# Replacements in a minibinder against 5-formyltetrahydrofolate cyclo-ligase

The target is 5-formyltetrahydrofolate cyclo-ligase from *Arboricoccus pini*.

Target sequence: MASRQAAQHLVEALADFLPATVAVFHALPEEIDAGPLIACLRARSCNIALPRQIRPGEALALHLTEPDTELRPGPFGVHEPLPDAAAAHPKIIIVPLLGYDFKGNRLGYGAGFYDRTLAHWRKVEPNLKAIGYGYALQWMDQLPVGAADETLDGVCTEQGFTWIR

Starting binder sequence: MKFIIYVSKLDVDELFELWAKQLEKYGISKDELSLEEEPLSGDNMILILEINKEVKRKLLVARMLKGLASYVMKQSGNDDEVTVEIEDDE

Predicted starting complex, target first:
Amino acid sequence: MASRQAAQHLVEALADFLPATVAVFHALPEEIDAGPLIACLRARSCNIALPRQIRPGEALALHLTEPDTELRPGPFGVHEPLPDAAAAHPKIIIVPLLGYDFKGNRLGYGAGFYDRTLAHWRKVEPNLKAIGYGYALQWMDQLPVGAADETLDGVCTEQGFTWIR
Amino acid sequence: MKFIIYVSKLDVDELFELWAKQLEKYGISKDELSLEEEPLSGDNMILILEINKEVKRKLLVARMLKGLASYVMKQSGNDDEVTVEIEDDE
């Protein structure tokens, strides 16, 4: 329910930017399910990338995936593409959230992977869109300043999509 | 239910207020929470957050608690790892 609604909101908001290569994530248990979003994006002729952790302190590697691409368990129980899977160049990165606000701040998983990943891809893709994706209840009205170094360009939940201005 | 959070030097009062505020979004009021602190070696400590009701989406809650703890530690210049364990009632 919520994941289908969020997926619909996202593809509607990004219609003018699609098709594109979109980096998505494989949801942890109880996170918003990204499966419906991936299906919606593929139906819009998007290429889907999934992340792989290289090592602590480094940006995530982004690899192109197909529905039948082999995935393996990664360090946090998140399924990942194999290291030899083709590299991706995304125009849109969908970012999992533990918390968010409407100023582009987010609470991440603490290891800085998405901060480093966004910093890297913003240098090589100046028009990159970083979109936070989660549940509306993850909103934080007092998200501390500096919660993340890299801000979001938009936020999408089951309640809708909001561009950060 | 209890969440066992392993942290190092941080502002515990600030963290508890952040946790309590966010837990309201999960239907858990502040008066249903209790917090114990147990020192370990050096600046390391255990925070035991007890929630006096059933917690839906306990894995999502655990990750939120961990994320806020990591943030508060980082604001003190501390990048040490935070871990969270869940102690279920049954």
């Amino acid at each position: 329910m919520a994941s289908r609604q969020a997926a619909q909101h996202l593809v509607e908001a990004l219609a003018d930017f699609l098709p594109a290569t979109v980096a998505v994530f494989h949801a942890l248990p109880e996170e918003i399910d990204a499966g419906p979003l991936i299906a919606c994006l593929r139906a819009r002729s998007c290429n889907i990338a999934l992340p792989r952790q290289i090592r602590p302190g480094e940006a995530l590697a982004l690899h192109l995936t197909e529905p039948d691409t082999e995935l393996r368990p990664g360090p946090f129980g998140v399924h990942e593409p194999l290291p030899d899977a083709a590299a991706a160049h995304p125009k849109i990165i969908i970012v999992p959230l533990l918390g968010y606000d409407f100023k582009g701040n987010r609470l991440g998983y603490g290891a800085g992977f998405y901060d480093r990943t966004l910093a890297h891809w913003r240098k090589v893709e100046p028009n990159l869109k970083a979109i936070g994706y989660g549940y509306a209840l993850q909103w934080m009205d007092q998200l501390p300043v500096g919660a993340a170094d890299e801000t979001l360009d938009g936020v999408c939940t089951e309640q809708g999509f909001t561009w950060i201005r | 239910m209890k969440f066992i959070i392993y942290v190092s030097k941080l502002d515990v009062d600030e963290l508890f207020e952040l946790w309590a505020k966010q837990l309201e979004k999960y239907g858990i009021s502040k008066d249903e929470l209790s917090l114990e602190e147990e020192p370990l070696s050096g600046d390391n400590m255990i925070l035991i957050l007890e929630i006096n009701k059933e917690v839906k989406r306990k894995l999502l809650v655990a990750r939120m608690l961990k994320g806020l703890a990591s943030y508060v530690m980082k604001q003190s210049g501390n990048d040490d790892e935070v871990t969270v364990e869940i102690e279920d009632d049954e």

Nothing here is measured: all structures and binding outcomes are computed predictions.

## K to P at position 58

How is K to P at position 58 expected to bind relative to the starting design, the first incumbent? It is likely impaired.

The binder's K58, in helix 2, hydrogen-bonds through its backbone to the target's E30, whereas P58 only grazes that residue. Proline has no amide hydrogen to donate and restricts the backbone, which plausibly explains the loss. The incumbent stays.

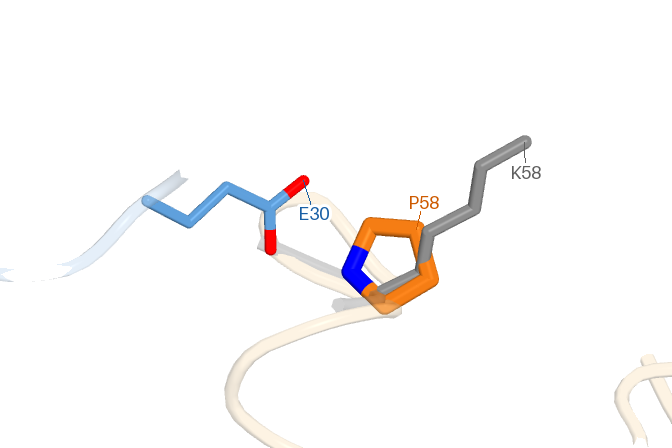
K to P at position 58 beside target E30, with the old side chain gray, the new one orange and target residues blue. In every panel, a dashed line is a polar contact in that particular model; the discussion ignores those that don't recur across predictions.

## K to L at position 25

Is complex formation favored or disfavored by K to L at position 25? It is predicted to be strongly disfavored.

In helix 1, the binder's K25 rests against the target's L137 and W139 and hydrogen-bonds to the W139 backbone. L25 keeps only the packing on W139. A hydrocarbon side chain cannot satisfy a backbone polar group, so this spot probably needs a hydrogen-bonding partner. The replacement is dropped.

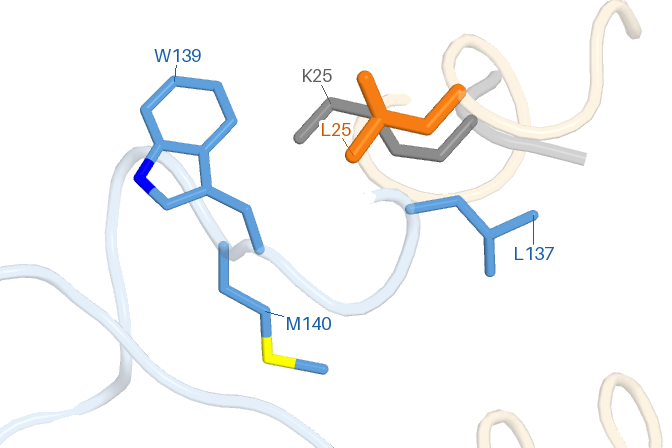
K to L at position 25, with target L137, W139 and M140.

## Y to M at position 26

What is the binding outcome of Y to M at position 26? A large reduction is predicted.

Both Y26 and M26 lie against the target's L137 from helix 1. Elsewhere, the binder's K25 loses its packing on L137 and its L60 leaves target Y135, although its Y71 gains a contact with target V145. A rigid ring may support the surrounding interface better than flexible methionine does. Y26 stays.

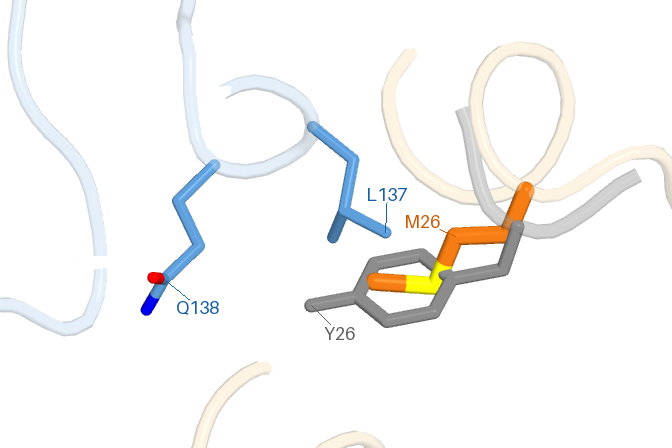
Y to M at position 26, with target L137 and Q138.

## R to Y at position 57

What is the verdict on R to Y at position 57? It is strongly detrimental to predicted binding.

The binder's R57, in the loop before helix 2, packs against the target's Y135. Y57 gives up that contact and merely brushes target E30. Arginine's long, flat-tipped side chain suits an aromatic neighbor, and the stiffer tyrosine apparently cannot take its place. The incumbent holds.

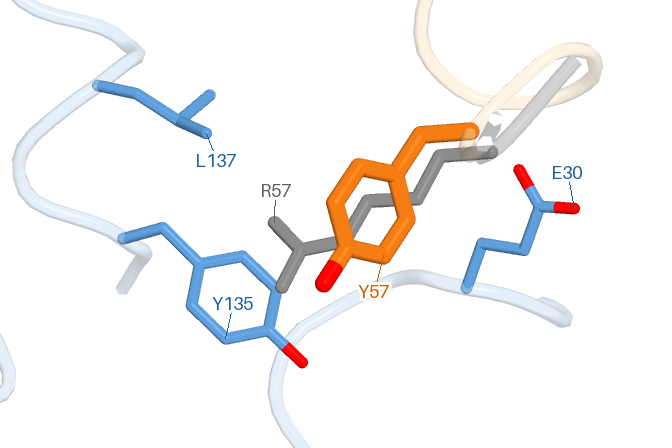
R to Y at position 57, with target E30, Y135 and L137.

## K to I at position 58

Does K to I at position 58 raise binding? It doesn't; it lowers predicted binding.

Unlike proline, isoleucine preserves the backbone hydrogen bond to the target's E30, so that bond is not enough. The binder's K25 and R57 lose their packing on target L137 and Y135, respectively. Both mutants at this position remove a positive charge near E30, and both may suit the local backbone less well than lysine. K58 is retained.

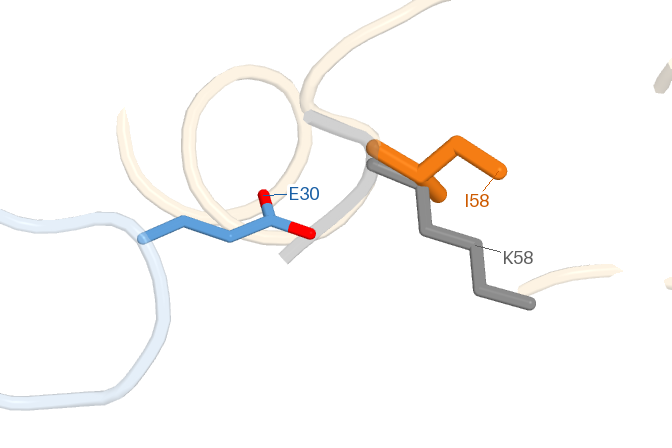
K to I at position 58, with target E30.

## R to I at position 63

Does R to I at position 63 damage binding to the target? It does; predicted binding suffers badly.

From helix 2, the binder's R63 packs against the target's L28 and hydrogen-bonds to the P29 backbone. The mutant yields no reliable bound arrangement, so its contacts are unknown. A branched, nonpolar side chain may fit poorly beside this partly polar loop. It is not carried forward.

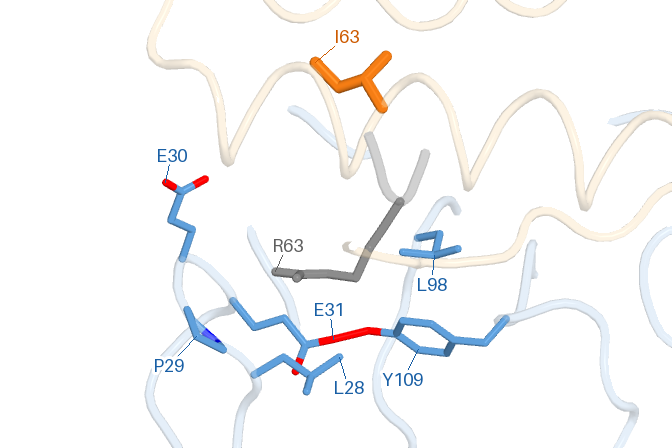
R to I at position 63, laid onto the earlier design's pose, with target L28, P29, E30, E31, L98 and Y109.

## K to E at position 58

How is K to E at position 58 expected to bind relative to the incumbent? It is likely impaired, and severely.

The incumbent's backbone bond to target E30 cannot be checked in the mutant, whose placement on the target is uncertain. Repulsion from E30 is a reasonable inference, since reversing the charge fares worse than either neutral replacement. Lysine stays.

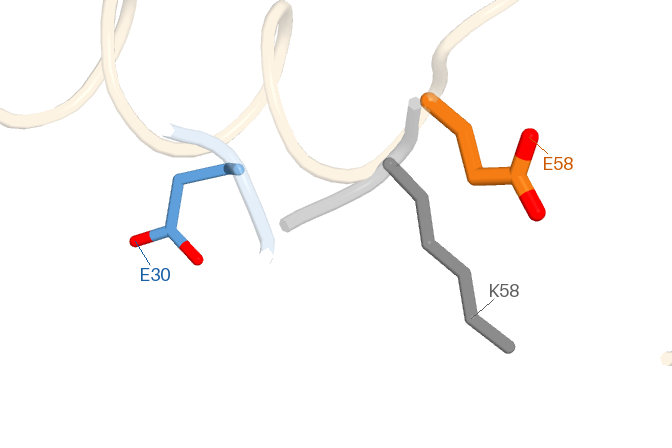
K to E at position 58, with target E30.

## K to N at position 25

Does K to N at position 25 favor or disfavor complex formation? The prediction is that it favors it.

The binder's K25 hydrogen-bonds to the backbone of target W139, while N25 bonds to the backbones of both L137 and W139. It still packs on L137, though no longer on W139. Asparagine resembles leucine in size, so their opposite outcomes suggest that polar pairing matters more here than bulk. This mutant becomes the incumbent.

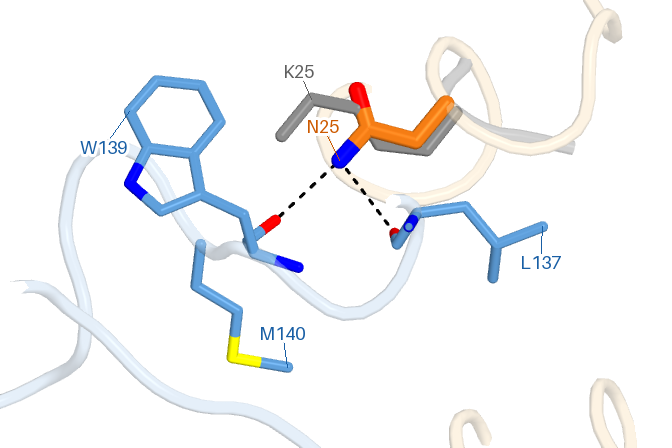
K to N at position 25, with target L137, W139 and M140.

## Y to K at position 71

What does Y to K at position 71 do to binding? The model predicts an improvement.

In helix 2, the incumbent's Y71 packs on the target's P144 and A147 and hydrogen-bonds to the V145 backbone. K71 lies along P144 and V145 and forms a salt bridge with target D149. The binder's R63 also gains packing on target L98 and Y109. The benefit could come from the new charge pair or from helix 2 settling better without the ring. The new incumbent carries N25 and K71.

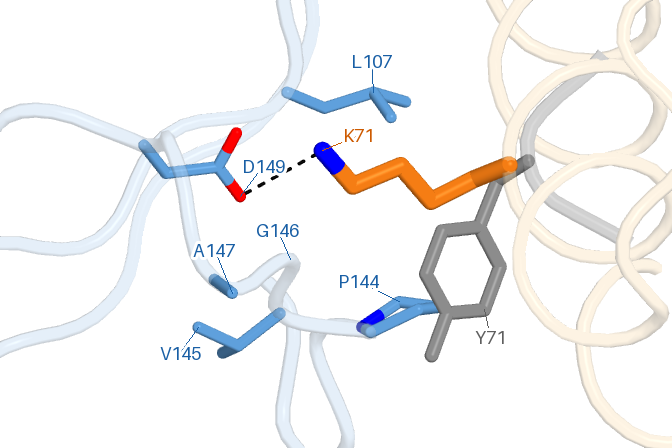
Y to K at position 71, with target L107, P144, V145, G146, A147 and D149.

## L to M at position 60

What verdict does L to M at position 60 receive? It is neutral for predicted binding.

In the incumbent, L60 of helix 2 makes a backbone hydrogen bond to the target's E30. M60 keeps it and adds packing on target E30, E31, Y135, L137 and Q138. These extra contacts bring no evident benefit, perhaps because ordering a flexible side chain offsets them. L60 stays.

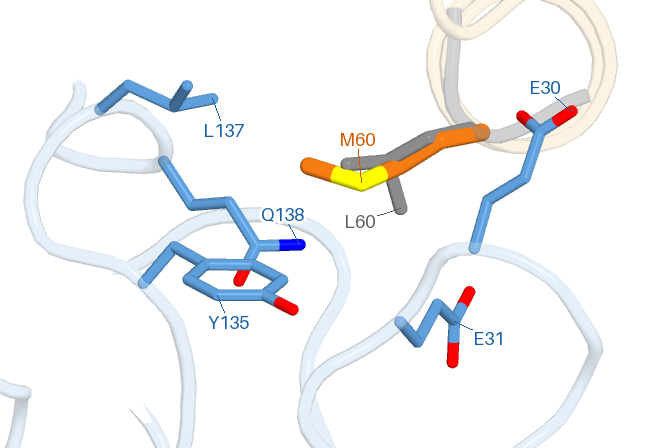
L to M at position 60, with target E30, E31, Y135, L137 and Q138.

## R to S at position 57

Does R to S at position 57 raise binding? It doesn't; predicted binding falls sharply.

Where the binder's R57 rests on target Y135, the short S57 makes no lasting contact. Binder residues 58, 59 and 60 all lose their backbone hydrogen bonds to target E30. New packing on E30 by the binder's L60 and R63, and a salt bridge to it from R63, do not compensate. Since tyrosine also loses Y135, arginine probably helps position the start of helix 2. It is retained.

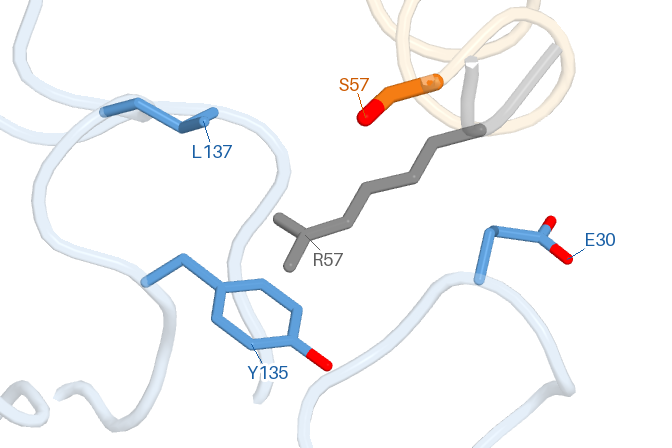
R to S at position 57, with target E30, Y135 and L137.

## R to N at position 63

Does R to N at position 63 damage binding? It doesn't; predicted binding is stable.

In this incumbent, R63 packs on the target's L28, L98 and Y109, hydrogen-bonds to the P29 backbone and forms a salt bridge with E31. N63 keeps only L98 and Y109, while the binder's L60 gains packing on target E30. Arginine's polar contacts therefore seem dispensable. Asparagine may suit the site better than isoleucine because it is polar, although isoleucine was tried in an earlier incumbent. With no gain, R63 stays.

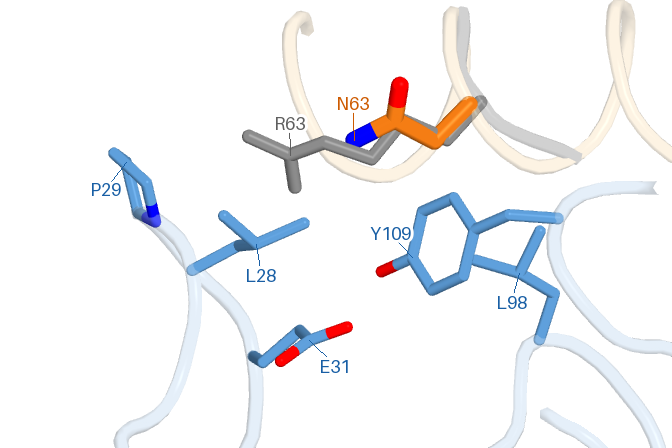
R to N at position 63, with target L28, P29, E31, L98 and Y109.

## G to W at position 67

What binding is expected of G to W at position 67, compared with the incumbent? It is likely to be greatly impaired.

The binder's G67, in helix 2, lightly touches the target's L98, L107 and G108. With tryptophan there, no trustworthy complex emerges. Glycine probably lets the helix approach closely, leaving too little room for a large ring system. The incumbent is unchanged.

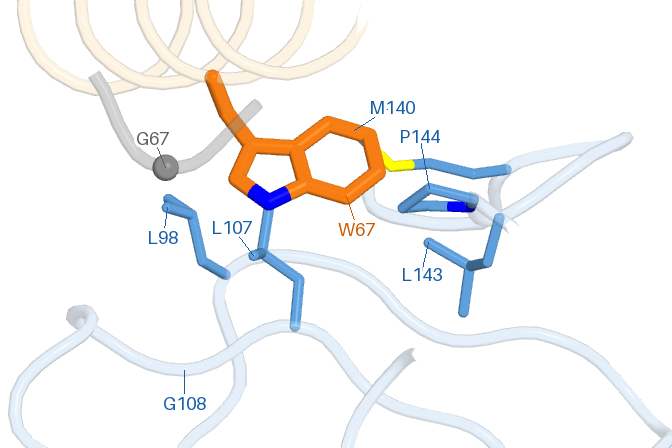
G to W at position 67, with target L98, L107, G108, M140, L143 and P144.

## Q to R at position 22

Is complex formation favored or disfavored by Q to R at position 22? It is heavily disfavored in the prediction.

From helix 1, the binder's Q22 hydrogen-bonds to the backbones of target L137 and W139 and packs on M140. R22 keeps M140 but exchanges those bonds for a salt bridge with target D141. Glutamine's amide can both donate and accept hydrogen bonds, a match to the backbone that the charge pair apparently cannot replace. Q22 stays.

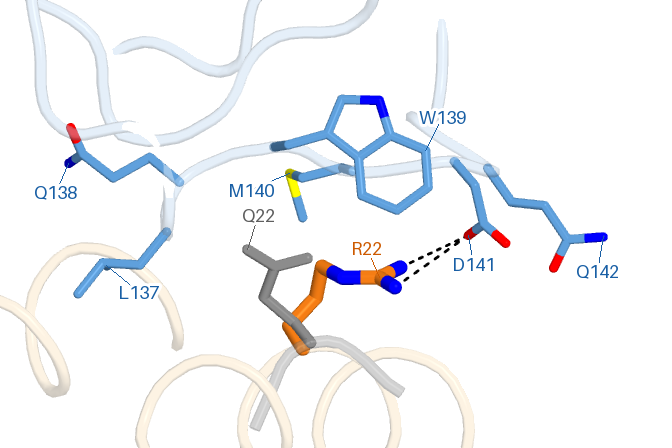
Q to R at position 22, with target L137, Q138, W139, M140, D141 and Q142.

## K to A at position 71

What is the binding outcome of K to A at position 71? No meaningful shift is predicted.

A71 still touches the target's P144 but loses the packing on V145 and the salt bridge with D149. That bridge thus seems to contribute little, and the earlier gain may owe more to removing tyrosine than to adding lysine. The incumbent keeps K71.

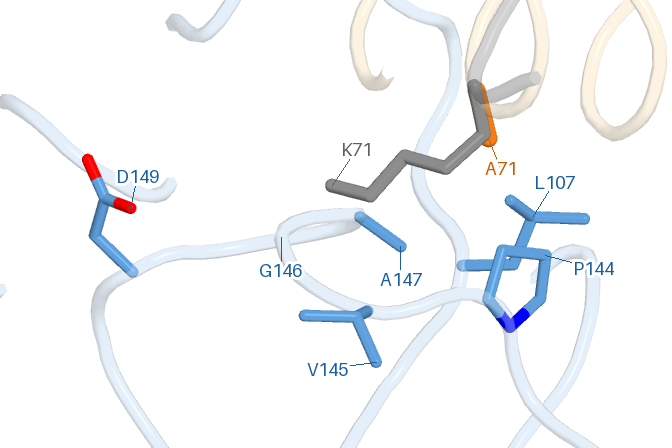
K to A at position 71, with target L107, P144, V145, G146, A147 and D149.

## Y to R at position 26

What is the verdict on Y to R at position 26? It is predicted to be highly detrimental.

R26 packs on the target's L137, as Y26 does. However, the binder's Q22 loses its hydrogen bond to the target's W139 backbone and its K21 leaves target D141, while its R57 gains packing on target E30. As with methionine, touching L137 is not sufficient, which again suggests that the ring steadies nearby contacts. Y26 stays.

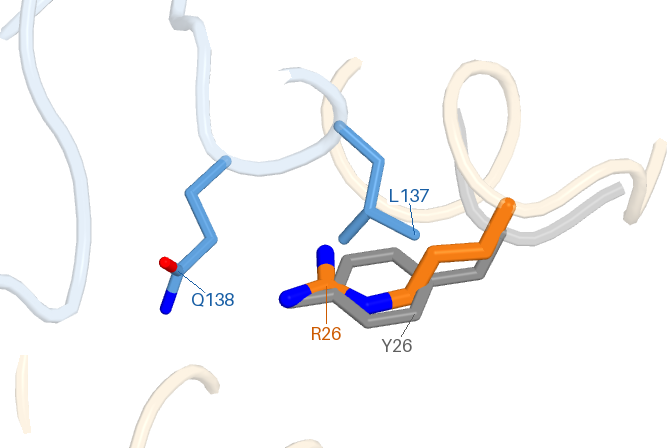
Y to R at position 26, with target L137 and Q138.

## The resulting design

The best design carries K to N at position 25 and Y to K at position 71. It is predicted to bind far better than the start, with a confidently modelled interface.

Final binder sequence: MKFIIYVSKLDVDELFELWAKQLENYGISKDELSLEEEPLSGDNMILILEINKEVKRKLLVARMLKGLASKVMKQSGNDDEVTVEIEDDE

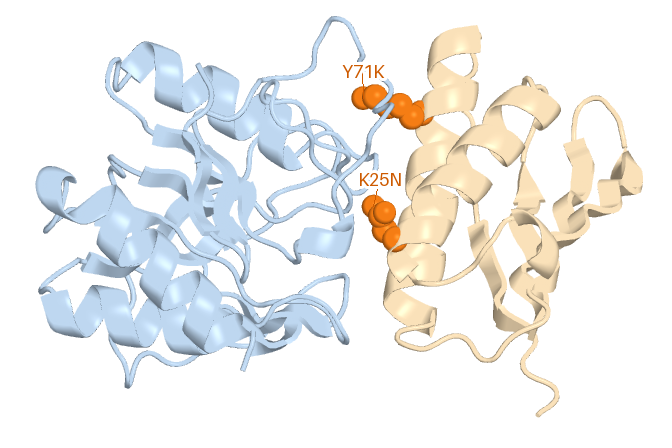
The final complex, with the target pale blue, the binder pale orange and the side chains that differ from the start as orange spheres.

## What this target wants

Along the target's L137 to M140, the predictions favor amides that pair with the backbone, namely the binder's Q22 and N25, with the ring of Y26 beside them. They disfavor arginine at 22, leucine at 25, and methionine or arginine at 26.

Around the target's E30, they favor backbone hydrogen bonds from binder positions 58 to 60, with R57 against target Y135. Tyrosine or serine at 57 and proline, isoleucine or especially glutamate at 58 all do worse, while position 60 accepts leucine or methionine.

Further along helix 2, the predictions accept polar arginine or asparagine at 63 but disfavor isoleucine there and tryptophan in place of G67. Position 71 does better with lysine than tyrosine, and alanine serves about as well as lysine. The binder's L18, K21 and L68 also touch the target, but their preferences are untested. Overall, the predictions favor preserving backbone hydrogen bonds and a close fit over adding salt bridges or extra packing.